Side-chain substitutions in a minibinder against a Vibrionaceae copper-binding protein

The target was a copper-binding protein from Vibrionaceae, or possibly one domain of it: MNLVSRYPLIVATLLSLSAPQAYAETQADTFRQLSAEDALEASHQWHHTGEASVKVYPDRIEASFADQSSATIPTGDQFLLSVAPYEDVTHGCTFHVPTGCQGEMVEKAMMVKITNAETQEVIQSGMVRTQKDGFIDFWLPKDHRYQFTFTYKGKTTSEVLSTDANSRTCITTMQLL

The starting design was a 71-residue minibinder: MTYVFETEAGTITITLDEDLNVTVEADGDVTVYTYKDDDYIAVIVDYKEDDVDYTYLFDKDGKLVAIAENR

This is the structural model for those sequences.
Amino acid sequence: MNLVSRYPLIVATLLSLSAPQAYAETQADTFRQLSAEDALEASHQWHHTGEASVKVYPDRIEASFADQSSATIPTGDQFLLSVAPYEDVTHGCTFHVPTGCQGEMVEKAMMVKITNAETQEVIQSGMVRTQKDGFIDFWLPKDHRYQFTFTYKGKTTSEVLSTDANSRTCITTMQLL
Amino acid sequence: MTYVFETEAGTITITLDEDLNVTVEADGDVTVYTYKDDDYIAVIVDYKEDDVDYTYLFDKDGKLVAIAENR
């Protein structure tokens, strides 16, 4: 009995076994390739979306993503001071969460002056604008004290902010009066 | 020097004299804030009834270097 073996389309199962199971770059893999400054900037796309949780410490940025991946980016010799000046309403904050923190004053232009409190060197003087999250992000050298002053339509606020290992990265204490 | 700005809320005229004293004329009901520092002069024109303000930033030579609008 001559069995004409028509091999069925079992070759299709070989295609499923050979399907490219190429490595998938995780969200964390993409994120950790960024500099600290670029990572902070990229984090704003996830503000209140639930897609990521990003937190900025004195020495590092920590992120976790919906795909269960996580990343840590060291900040090097720079320190983030993320500042949300306010008129009436604020919140408690120690370490900045660009995916969740929200300031009162959204996209408002104001004047800032930043001086090194020890040397009196003027670091920055001019116009800045709060972001959609109500914060302004300042990257400054670690281990210094800076006098920050904001002025907005006849109101002012001033505070000495520190950039050491025990310092806050999130500043919500500056009330314009 | 005299600067004229046409805005949605009205016309704003800002004059800086030779000593950089600022005079502001504006259409409508405005509050004007002038802030002077070593490196700049900032003039803020607040149309409170229109819920808009304008910032005009001048350098220490009286040249306009930036404009901002807040709503």

The site lay mostly on target strands, with M111 and M127 offering nonpolar surface and K108, K113, R129 and K153 supplying positive charge. Below, residues numbered above 100 are the target's and the rest are the binder's. All structures and binding outcomes were computed, not measured. The starting design served as the first lead.

The first trial, Y33E/D37L/D53Q, gave a much weaker predicted binder than the start. Y33 had rested against K153 and G154, while D37 and D53 had formed salt bridges with K113 and K153, respectively. Removing those charge pairs may have hurt, but the variant could not be placed reliably on the target, and no single substitution could be blamed.

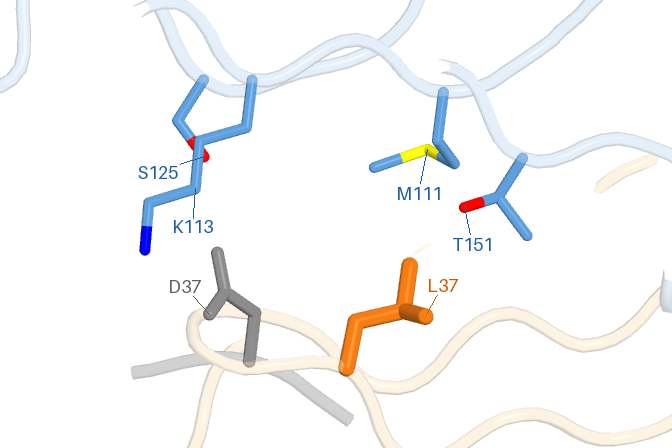
D37L is shown with the old side chain gray, the new one orange, and target M111, K113, S125 and T151 blue. Each close-up shows one of several predicted models, with close polar atoms joined by dashes; the description keeps to bonds found in a majority of the models.

The binder bearing Y35H/A42W/E69Q was predicted to fall far short of the current lead. H35 lost the tyrosine's contact with T151, which the bulky W42 now reached, and D37 let go of K113 and S125. Q69 kept the backbone hydrogen bond to R129. The tryptophan may have shifted the fit.

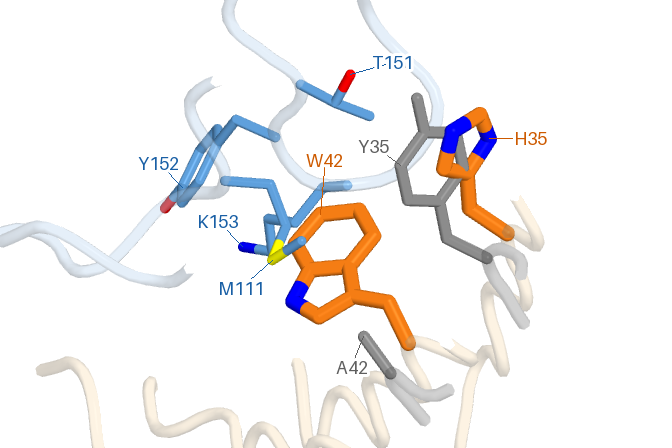
A42W and Y35H are shown with target M111, T151, Y152 and K153.

Following A42F alone, modelled binding was much weaker. Alanine had touched only M111, whereas phenylalanine also reached M110 and M127, but the D37 salt bridge to K113 disappeared. As with tryptophan, a large ring here probably disturbed the seating of the binder despite adding contacts.

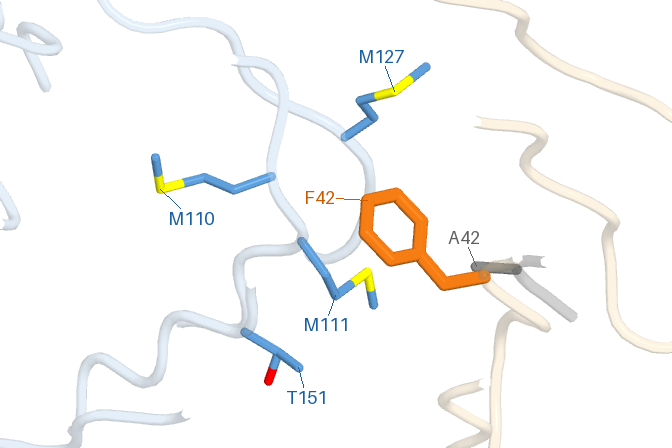
A42F is shown with target M110, M111, M127 and T151.

The predicted effect of Y40F/E69D was unfavorable. F40 retained M111 and S125 and added G126, while D69 preserved the backbone bond to R129. These contacts did not explain the decline.

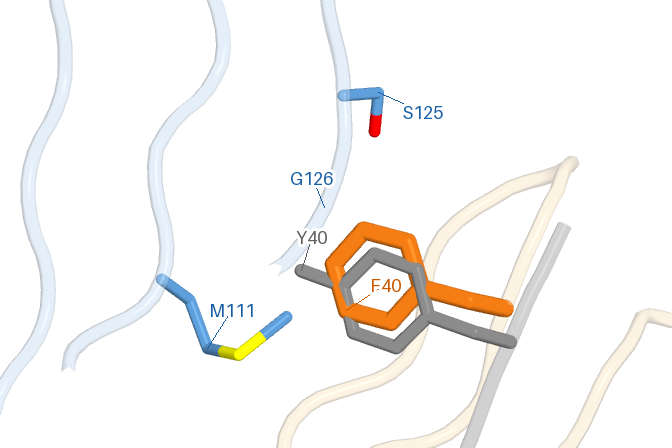
Y40F is shown with target M111, S125 and G126.

Once D46E/E69N/N70Q was introduced, the design became a far weaker predicted binder. E46 still paired with K153 and the N69 backbone still held R129, but Q70 lacked asparagine's hydrogen bond to that arginine. Elsewhere, D37 lost K113 and S125, and Y33 lost G154. Longer side chains may have displaced the binder even though their chemistry was conserved.

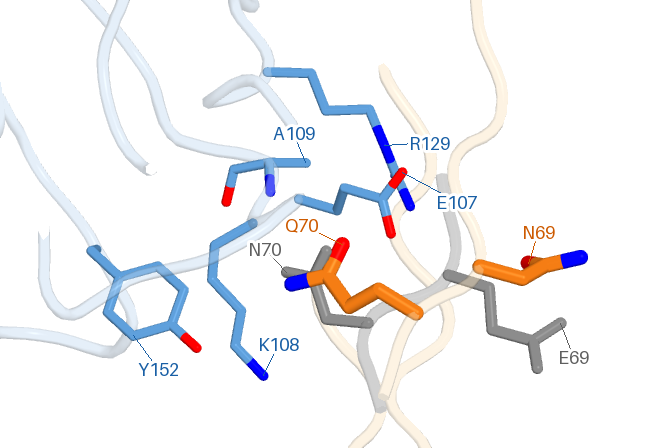
N70Q and E69N are shown with target K108, A109 and R129.

Built from the current lead, Y35E/A66D/A68D was by far the weaker of the two in prediction. E35 gained a hydrogen bond to T151 and D68 a salt bridge to R129. However, E35 also lay against M111, and both new aspartates against M127. Stripping water from carboxylates beside methionines plausibly cost more than the new bonds repaid.

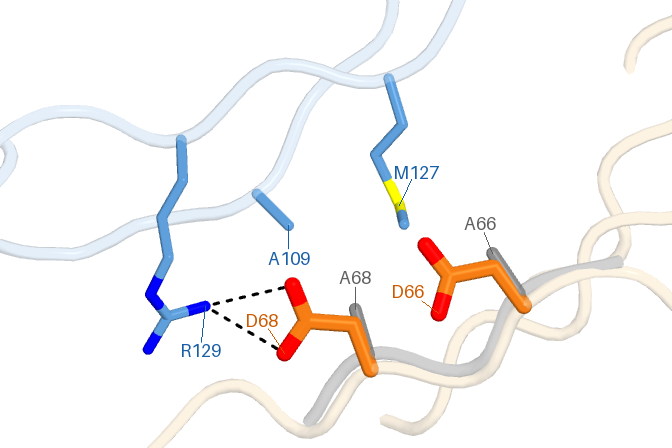
A68D and A66D are shown with target A109, M127 and R129.

Set against the current lead, D53H/I67M/E69D was a much weaker computed binder, with no dependable bound structure. D53 had paired with K153, I67 had only grazed M127, and E69 had bonded to R129 through its backbone. Losing the charge at 53 was a likely contributor, though this trial did not isolate it.

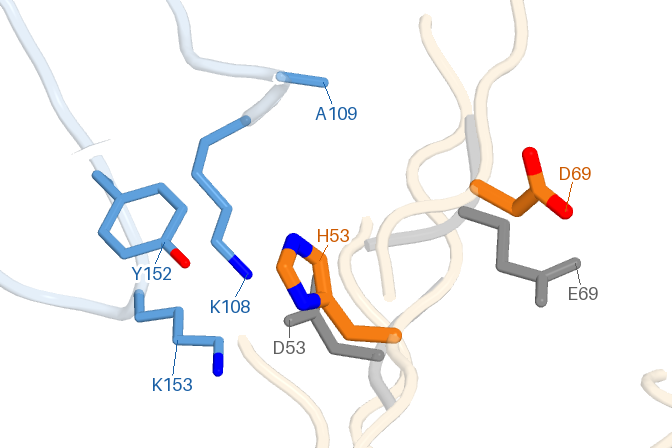
D53H and E69D are shown with target K108, A109, Y152 and K153.

The binder bearing Y35L was predicted to outperform the current lead, and replaced it. Tyrosine had leaned on T151, and leucine kept that contact while also reaching M111. A branched hydrocarbon probably suited the methionine's nonpolar surface, covering it without burying a polar group.

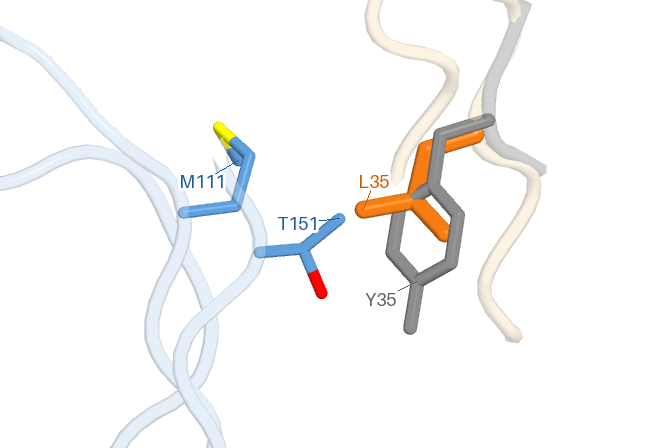
Y35L is shown with target M111 and T151.

Following T55Q, the design was expected to bind about as strongly as before. Threonine had touched M127, whereas glutamine lay against A109 and hydrogen-bonded to its backbone, and L57 picked up M127. The exchange looked roughly even, and the lead stayed unchanged.

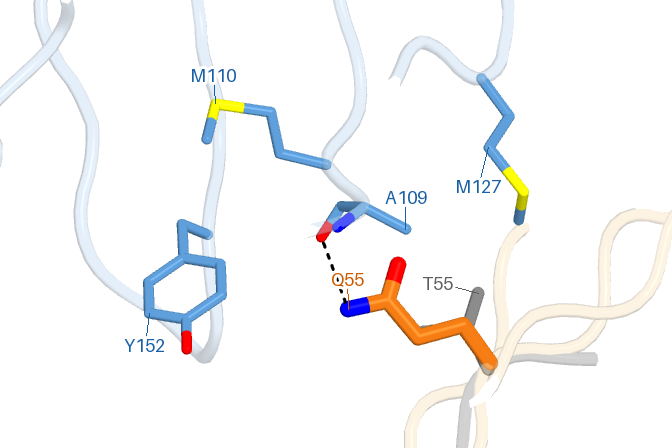
T55Q is shown with target A109, M110, M127 and Y152.

The computed effect of Y40F/T55Q was favorable, and both substitutions were carried forward. Q55 again bonded to A109, while F40 added S125 to the M111 and G126 contacts that tyrosine made in this lead. D37 settled against K113, and L57 and A66 against M127. Since T55Q alone was neutral, removing the ring's hydroxyl appeared to help in this setting. The earlier Y40F/E69D decline might have reflected E69D or the different background.

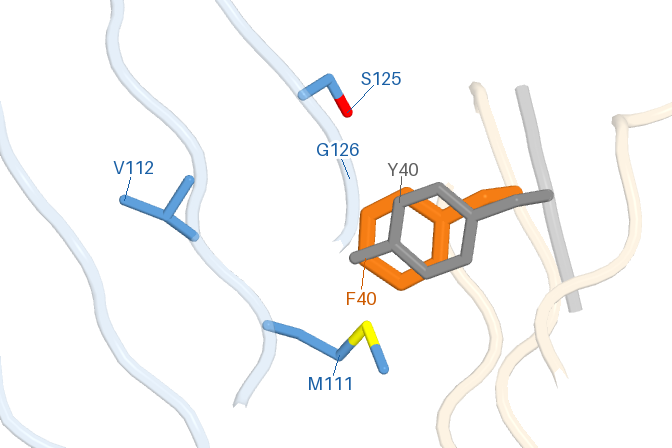
Y40F is shown with target M111, V112, S125 and G126.

With F40L/I44T introduced, the design became a much weaker binder in the model. L40 only brushed M111 and S125, while T44 still met K153 as isoleucine had. Q55 lost its packing against A109, and L57 against M127. Leucine may have been too small to replace the flat ring.

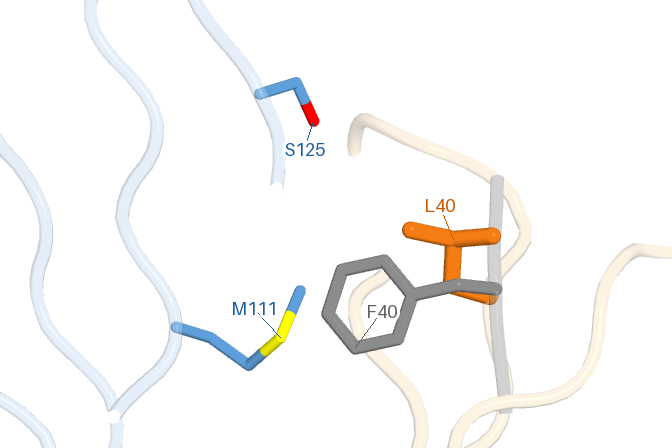
F40L is shown with target M111 and S125, with the old binder overlaid on the new pose.

I44T/K60L/I67V, built from the current lead, was the stronger predicted binder and became the new lead. T44 drew back to a marginal contact with K153, position 60 had no steady target contact before or after, and V67 skimmed M127 as isoleucine had. The contacts did not explain the gain, though it suggested that F40L was the main liability in the preceding trial.

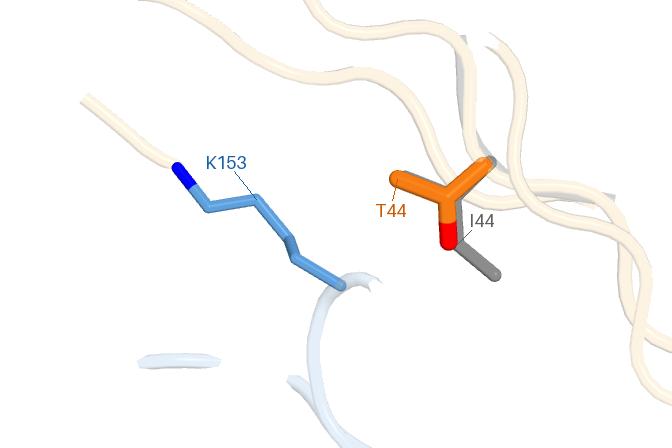
I44T is shown with target K153.

The N70Q variant, compared with this lead, was a weaker predicted binder. Glutamine stayed against K108 and A109 and kept the bond to the A109 backbone, but lost the hydrogen bond to R129. The E69 backbone lost R129 too. An extra methylene apparently spoiled the geometry of this polar network.

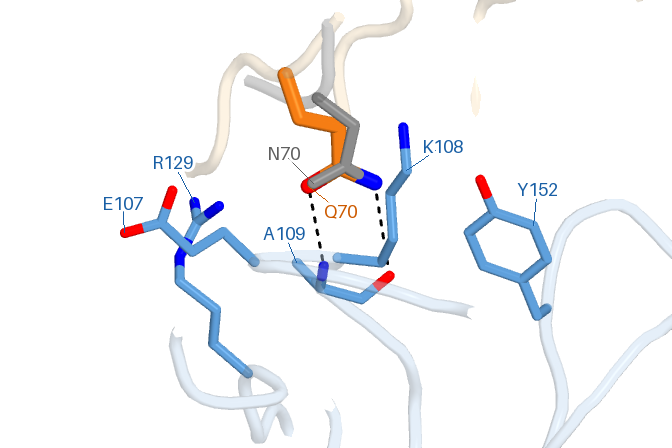
N70Q is shown with target K108, A109 and R129.

The binder bearing L35M/T44I/A66E was predicted to underperform the current lead by a wide margin. M35 kept M111 and T151, I44 regained closer contact with K153, and E66 lay against M127 as alanine had. An acid beside that methionine was again a suspect, but the other substitutions could have contributed.

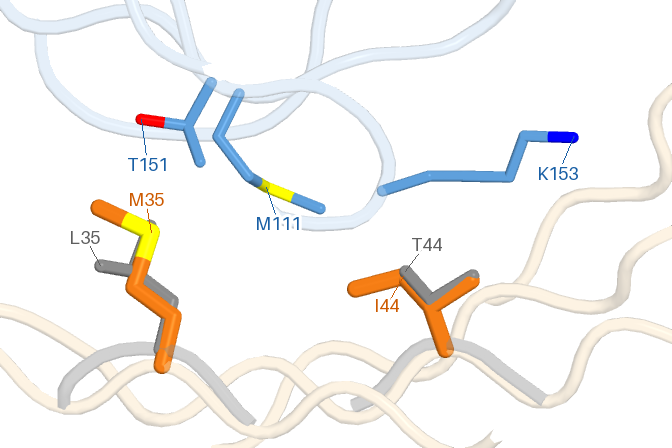
L35M and T44I are shown with target M111, T151 and K153.

Following D53L, predicted binding was much weaker. Leucine still touched K153 but could not form aspartate's salt bridge. D46 also lost its packing against that lysine, and F40 its contact with G126. This fitted the earlier variants carrying glutamine or histidine here, suggesting that position 53 needed its negative charge.

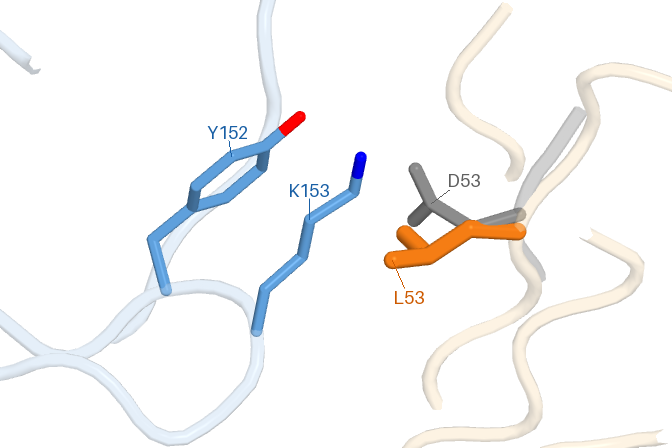
D53L is shown with target Y152 and K153.

The best design overall carried Y35L/Y40F/I44T/T55Q/K60L/I67V and was predicted to bind far better than the start, with a confidently modelled interface: MTYVFETEAGTITITLDEDLNVTVEADGDVTVYTLKDDDFIAVTVDYKEDDVDYQYLFDLDGKLVAVAENR

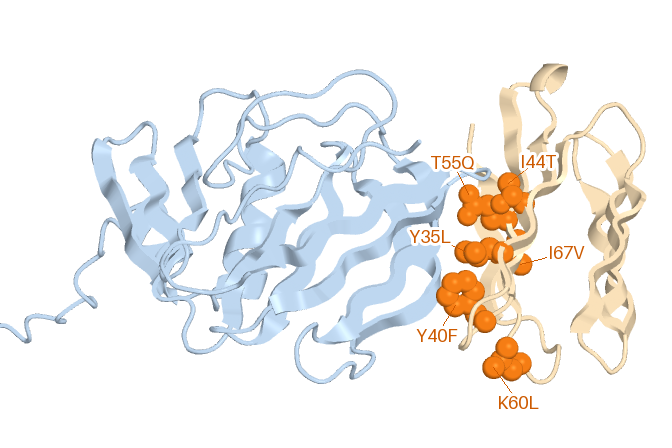
The final complex is shown with the target pale blue, the binder pale orange, and side chains that differ from the start as orange spheres.

For this target, the predictions favored nonpolar cover over the methionines: leucine at 35, phenylalanine at 40 and a small alanine at 42 against M111, with L57, A66 and A68 against M127. Around that patch they favored acids facing lysines, D46 and D53 at K153 and D37 and D39 at K113. Asparagine at 70 bridged A109 and R129, supported by Q55 at A109 and by backbone bonds from E69 to R129 and R71 to K108.

Single substitutions argued most clearly against a large ring at 42, a longer amide at 70 and loss of the acid at 53. Combined substitutions argued more tentatively against shrinking F40 or placing acids against the methionines. Added contacts alone were no guarantee of better predicted binding.